Researcher: A tryptophan on a helix stands out in this site on a bacterial HTH MarR-type domain-containing protein. The target sequence is: MQGKENRLSACAMSLEKIIANRFNRLLWRISNYGERDGCAESNISLVEWRMIAQLGQYGRMPIGKLADISGIGPTVASRAIKSLKSKGCVESRKSNKDSRQLLVQLTEHGFQVHDTIAPGRQKAHQRVQAGLSADELATLFSLCDKLERHLDNLNADQDDGW

The starting minibinder, our first reference, is: PSKRREDVEELFYASYIDFIRAKNKKFGGDDLDDDEYDKIANEIIKDLSEDELLYYFYLFQFIYHLLQ

The predicted pose of the binder on its target:
Amino acid sequence: MQGKENRLSACAMSLEKIIANRFNRLLWRISNYGERDGCAESNISLVEWRMIAQLGQYGRMPIGKLADISGIGPTVASRAIKSLKSKGCVESRKSNKDSRQLLVQLTEHGFQVHDTIAPGRQKAHQRVQAGLSADELATLFSLCDKLERHLDNLNADQDDGW
Amino acid sequence: PSKRREDVEELFYASYIDFIRAKNKKFGGDDLDDDEYDKIANEIIKDLSEDELLYYFYLFQFIYHLLQ
């Protein structure tokens, strides 16, 4: 118990003034809020919902691309897809362009699950963002865009140099 | 264990593996089998709450992407 609390507290304090830590902690807190207020009736986890939402919006894609746009690692993605398959929400299909590549897509049941969960998730996102004014929210997104462009420049400089 | 607990445990297991393999690839080190990593992670989670499991999931994913 003592070591457990010390480890968590030390991590949070040492990263307090770093943008990445602030964002990671904010994501954790938002996810905790959504999980507790969430749409548990569908028996779909947060990562599973993220994948369902991406497939619903963009259509079928390779699992690697799905993992990339969902911001998750390959093991997390693979295990989440396995779970979604067992729930009848997704299926694999061979690519017409490249028969070696398997695409993941929603089943009809997967679309029904998506439509059941989406309103509650949208409402939860709106409740979180309601803590900011419209101007503050626009500024926040603008600052995120600015940081992303700066990171693109930093990565290009690294690739160019080495 | 609750459904929430089981969900966040699975997230911890998988993200721990992604993190460890990325670290070993970047800094050198021998990878273990999935089973061995799951066994190590299972010992770690015995002392963690649901909130801590979810915290580490986000931390491991964040670090994984930094190491790419």

Modeller: That tryptophan is target W28, which faces the binder's third helix. The structures and outcomes here all come from prediction, with no binding measured.

Researcher: In the binder's first helix, R4 hydrogen-bonds to target N32, and in its third, Y55 rests against target W28. Is R4N/Y55R predicted to hold on more tightly?

Modeller: Seemingly not; its grip loosens greatly, and no reliable pose emerges. Shortening R4 could break its hydrogen bond, and arginine may suit the tryptophan less than a ring does, but the two effects can't be separated.

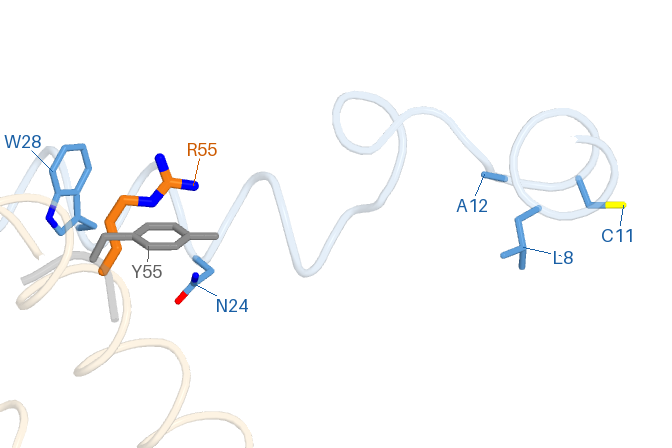
Y55R near target N24 and W28, with the old side chain gray, the new one orange and target residues blue. Each close-up shows one of several predicted models, with close polar atoms joined by dashes; a bond that most other predictions lack is treated as absent in the text.

Researcher: Binder A14, in the first helix, lies against target T75 and V76. Does A14D bind more tightly or more loosely in the model?

Modeller: Far more loosely, with no dependable placement. A carboxylate is probably costly to bury where a methyl group sat.

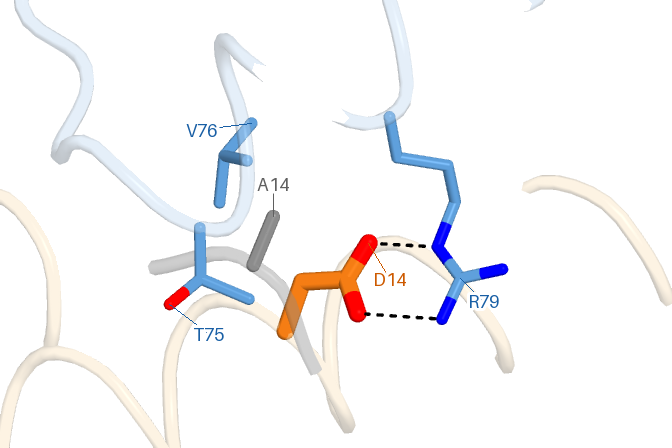
A14D with target T75, V76 and R79.

Researcher: In the third helix, binder Y58 touches target L27, W28 and S31, and hydrogen-bonds to S31. What is your estimate for Y58F?

Modeller: It strengthens binding, by this estimate, and becomes the reference. The ring keeps those neighbours and adds target L46, while the hydrogen bond goes. This largely nonpolar spot seems to reward packing more than a hydroxyl.

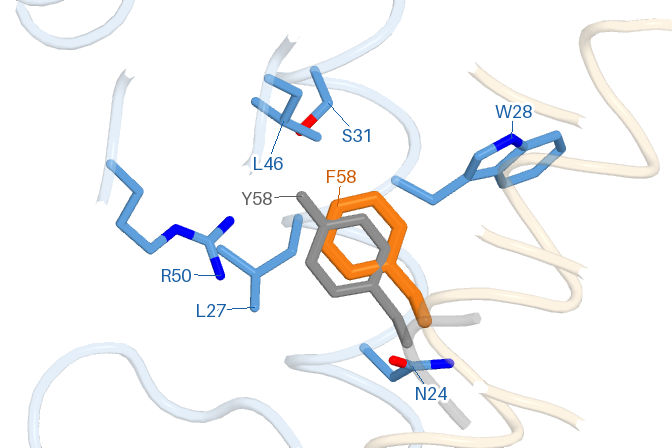
Y58F among target L27, W28, S31 and L46.

Researcher: Binder K3 touches target N43, Q61 touches target I72, and the loop residue L48 has no lasting contact. Is K3Y/L48V/Q61N a predicted upgrade?

Modeller: No, it's a sideways move, so the reference stays. Y3 hydrogen-bonds to the backbone of target S31 and meets N32 and E35, while N61 keeps target I72 and bonds to the G71 backbone. Binder R4 loses its bond to target N32, so gains and losses may cancel.

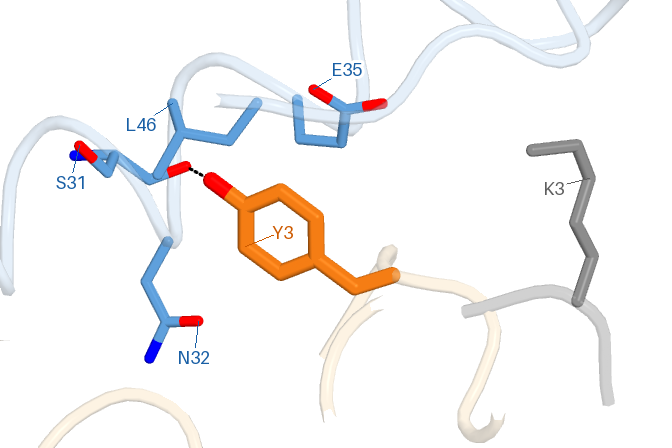
K3Y near target S31, N32 and E35, with the old binder laid onto the new pose.

Researcher: Binder Y13 grazes target R79, E52 grazes target M1, and A14 sits against target T75 and V76. Is Y13F/A14F/E52P favourable or unfavourable?

Modeller: Strongly unfavourable for predicted binding, with no credible pose. Phenylalanine may not fit the alanine's space, and proline could disturb the third helix; no single mutation can be blamed.

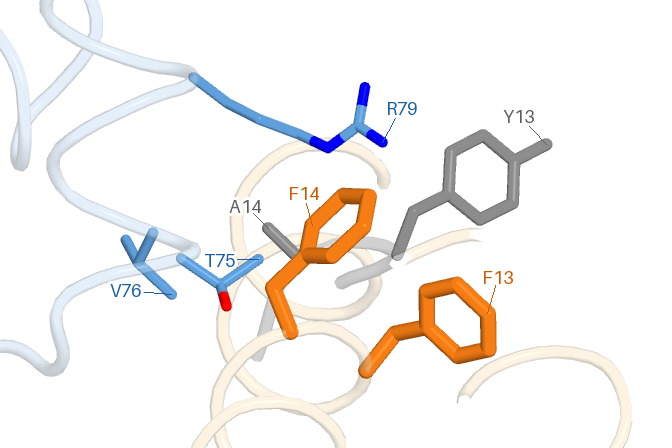
A14F and Y13F with target T75, V76 and R79.

Researcher: Binder R21 brushes target T75, F57 contacts target V47 and V76, and F58 lies beside target W28. Does R21P/F57W/F58Y hold on more tightly?

Modeller: Seemingly not; the predicted grip is far looser and the pose uncertain. Restoring tyrosine undoes an earlier gain, but proline in the first helix or a bulkier ring against the valines could also contribute.

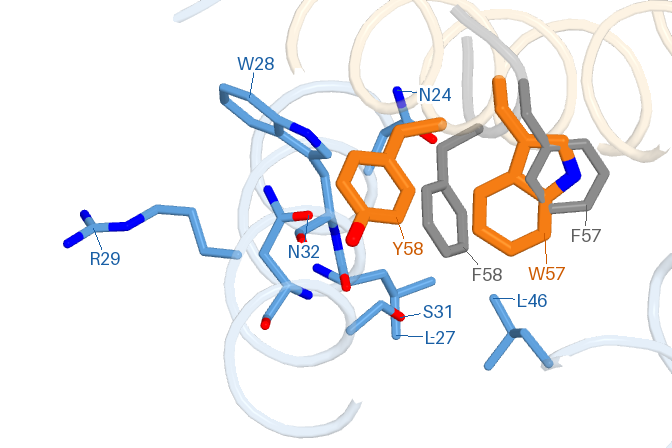
F58Y and F57W near target L27, W28, S31 and L46, with the mutant laid onto the earlier design's pose.

Researcher: Binder E50, at the start of the third helix, has no regular target partner. Is E50D tighter or looser than the reference?

Modeller: Looser, as modelled. D50 has no partner either, yet binder D34 and D38 in the second helix lose their salt bridges to target R79. The effect looks indirect, and the contacts don't show how it arises.

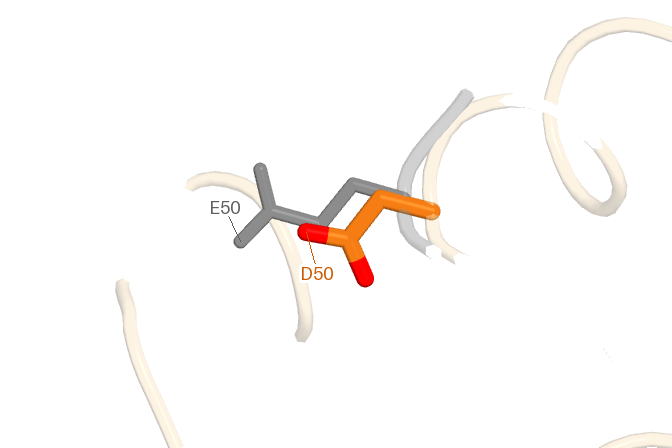
E50D, with no target residue close enough to be drawn.

Researcher: Binder F57 sits against target V47 and V76. Do you estimate that F57L strengthens, weakens or preserves binding?

Modeller: Weakens, by this estimate. Leucine keeps no stable contact, the pose shifts, and binder F58 slips off target L27 and S31. The ring's reach probably matters, beyond simply being hydrophobic.

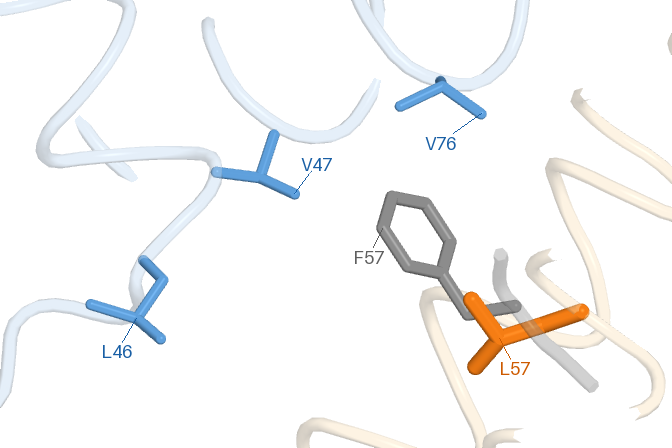
F57L with target L46, V47 and V76.

Researcher: Late in the third helix, binder Y64 covers target G73 and P74. Is Y64Q an upgrade?

Modeller: No, it's a large predicted downgrade, with no trustworthy pose. Glycine and proline offer a surface that an aromatic face can lie on, and a flexible, polar glutamine likely covers it poorly.

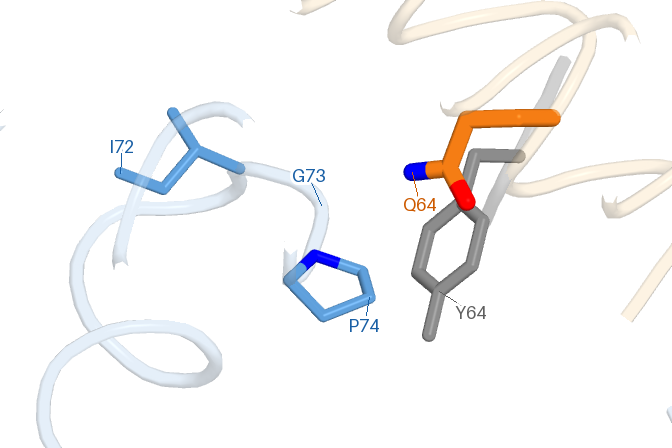
Y64Q with target I72, G73 and P74.

Researcher: Binder D51 makes a backbone hydrogen bond with target W28, while I20 and E50 have no lasting contacts. How does I20K/E50D/D51E look?

Modeller: Favourable for predicted binding, and all three mutations enter the reference. E51 keeps the bond and also reaches target N32, and binder F58 gains a backbone hydrogen bond with target N24. Since E50D alone did worse, the longer glutamate or the new lysine probably helps, though neither is isolated.

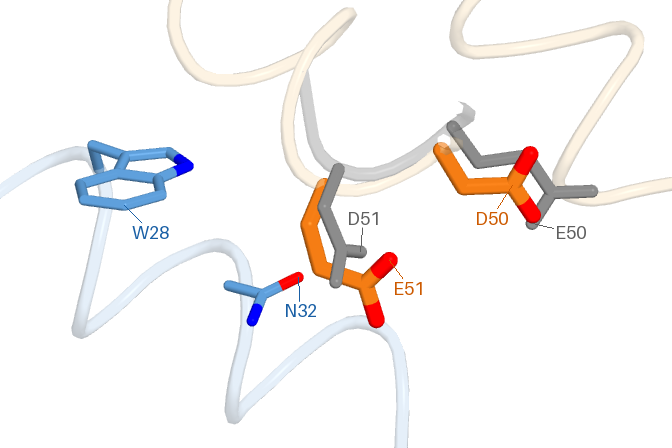
D51E and E50D with target W28 and N32.

Researcher: Binder D7 touches target S45, E51 meets target W28 and N32, and F58 reaches target L46. Does D7E/E51D/F58Y grip more tightly?

Modeller: Seemingly not; its modelled grip loosens. E7 brings its negative charge near target E35, D51 loses target N32, and Y58 regains the bond to target S31 but gives up N24 and L46. That fits the earlier preference for phenylalanine, although all three may contribute.

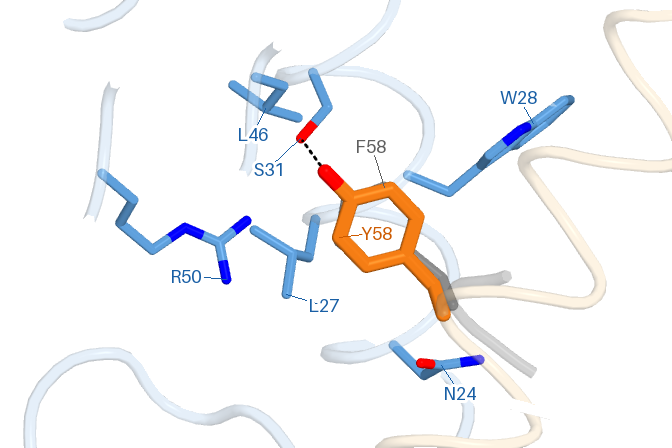
F58Y among target N24, L27, W28, S31 and L46.

Researcher: Binder D47, in the second helix, makes no sustained target contact. Does D47E bind more tightly or more loosely?

Modeller: Much more loosely, in the prediction. E47 makes no contact either, but binder D34 and D38 lose target R79, and binder L54 leaves target S31. Local contacts don't explain so large an effect from one extra methylene.

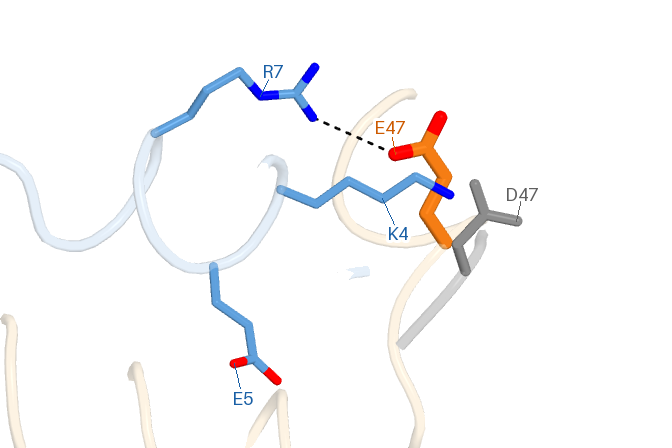
D47E with target K4, E5 and R7.

Researcher: In the first helix, binder I17 leans on target T75. What is your estimate for I17Q?

Modeller: It weakens predicted binding. Glutamine only skims target T75 and R79, and binder D34 loses its salt bridge. A branched nonpolar side chain probably fits the threonine's methyl group better.

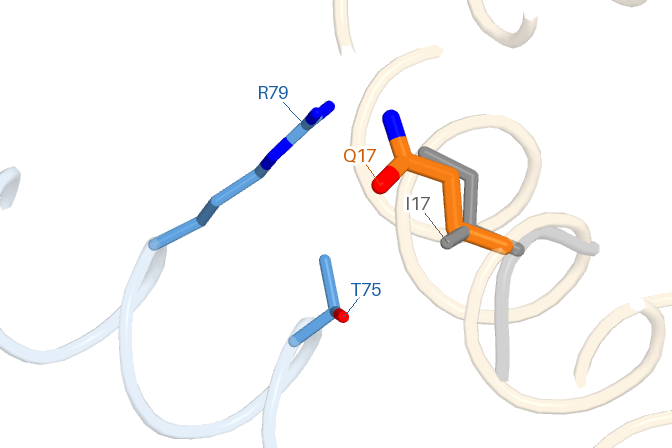
I17Q with target T75 and R79.

Researcher: Binder F58 nestles among target L27, W28, S31 and L46, binder L59 touches target L8, and Y16 has no steady partner. Is Y16T/F58L/L59Q an upgrade?

Modeller: No, the model makes it a steep downgrade and can't place it reliably. Two rings are lost and a leucine turns polar, so either the interface or the binder's own packing could suffer.

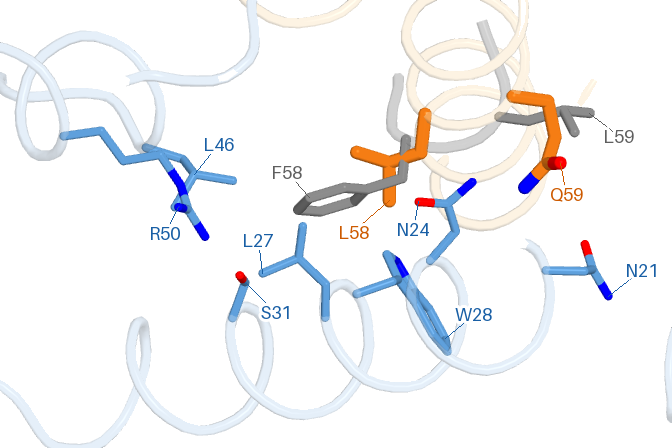
F58L and L59Q near target N24, L27, W28, S31 and L46.

Researcher: In the first helix, binder V8 has no lasting contact and Y13 only grazes target R79. Is V8G/Y13R favourable or unfavourable?

Modeller: Favourable, by prediction, and both mutations join the reference. The contacts don't explain it. R13 puts a positive charge near target R79, binder E10 loses its salt bridge there, and binder F58 loses target L46 and the bond with N24.

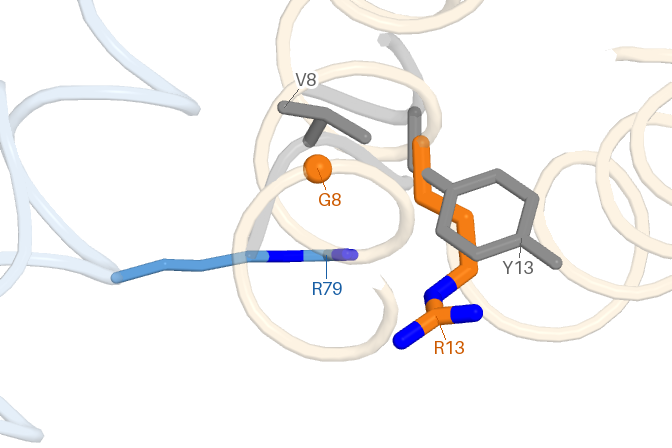
Y13R and V8G with target R79.

Researcher: Binder A14 still lies against target T75 and V76, now with R13 beside it. Does A14D hold on more tightly in this setting?

Modeller: Seemingly not; the predicted grip loosens, though less drastically than before. D14 keeps both neighbours and forms a salt bridge with target R79. That pairing apparently doesn't repay the cost of a charge in this snug spot.

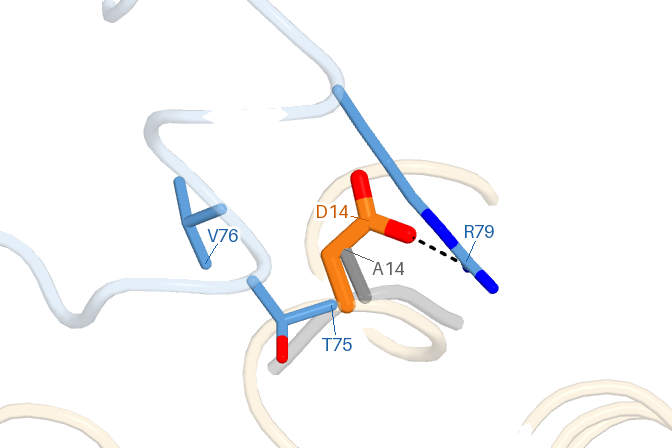
A14D beside target T75, V76 and R79.

Researcher: Binder D18 touches target G73 and P74, and hydrogen-bonds to the T75 side chain and the backbone of T75 and V76. Binder R4 bonds to target N32, and F27 has no regular contact. Is R4K/D18I/F27Y tighter or looser?

Modeller: Far looser in the model, with no convincing pose. Aspartate suits the exposed backbone NH groups at the start of a target helix, and an isoleucine side chain can't accept those bonds. That is the likeliest cause, but it isn't isolated.

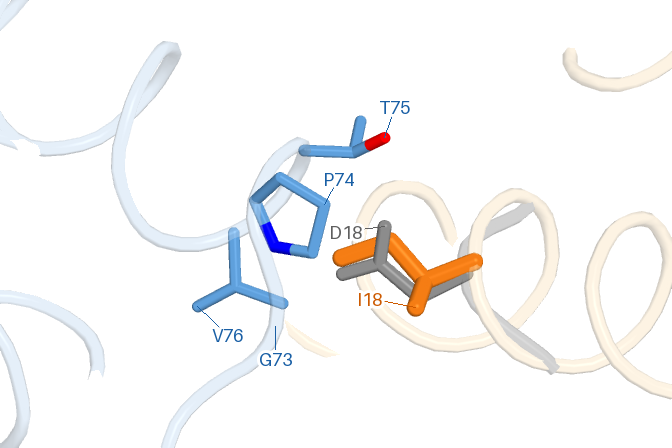
D18I with target G73, P74, T75 and V76, the mutant laid onto the earlier design's pose.

Researcher: Binder E51 meets target W28 and N32, and Y64 covers target G73 and P74. What is your estimate for E51K/Y64K?

Modeller: Weaker binding, by this estimate. K51 touches the same pair but loses the backbone hydrogen bond, and K64 keeps only target G73. Losing the ring may matter, as Y64Q suggests, but the charge reversal could too.

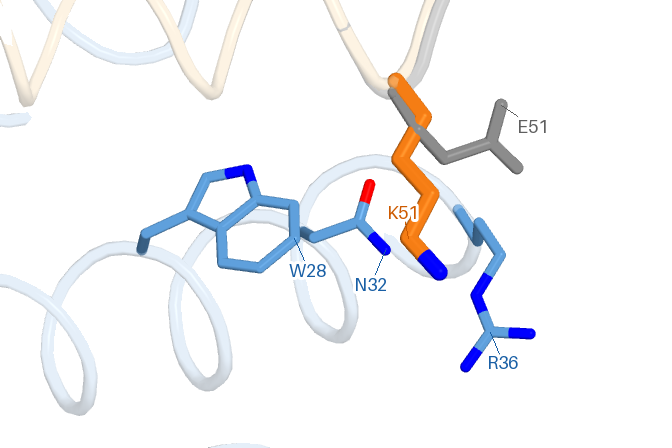
E51K with target W28, N32 and R36.

Researcher: Which design comes out best overall?

Modeller: The one carrying V8G/Y13R/I20K/E50D/D51E/Y58F, predicted to bind far better than the start, with a confidently modelled interface. Its sequence is: PSKRREDGEELFRASYIDFKRAKNKKFGGDDLDDDEYDKIANEIIKDLSDEELLYYFFLFQFIYHLLQ

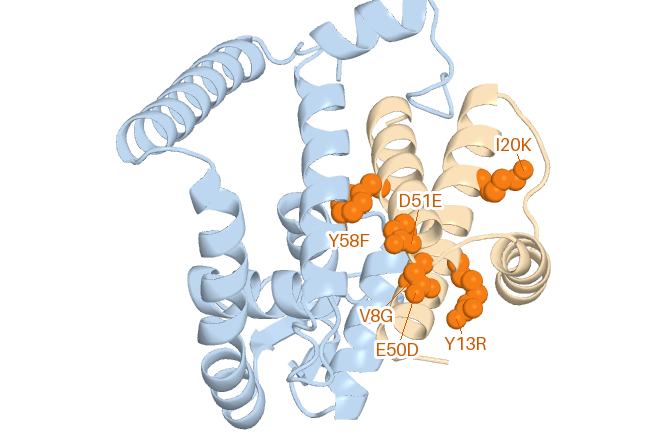
The final complex, with the target pale blue, the binder pale orange and side chains that differ from the start as orange spheres.

Researcher: What does this target want from a binder?

Modeller: The predictions favour aromatic rings along the binder's third helix: phenylalanine at 58 against target L27, W28 and S31, phenylalanine at 57 against target V47 and V76, and tyrosine at 64 over target G73 and P74. Binder Y55 and E51 near target W28 also look worth keeping, though they change only alongside other positions.

On the first helix, they favour a small, uncharged A14 and a nonpolar I17 against target T75. Binder D18 plausibly anchors that same spot through hydrogen bonds, and binder D34 and D38 supply negative charge for target R79.

They disfavour aspartate at binder position 14, leucine at 57, a hydroxyl on the ring at 58 and glutamine at 17 or 64. Both mutants that put proline in a helix fare badly, though they carry other mutations. Even conservative swaps outside the contact surface, such as D47E, can weaken predicted binding, and a new salt bridge doesn't guarantee a gain.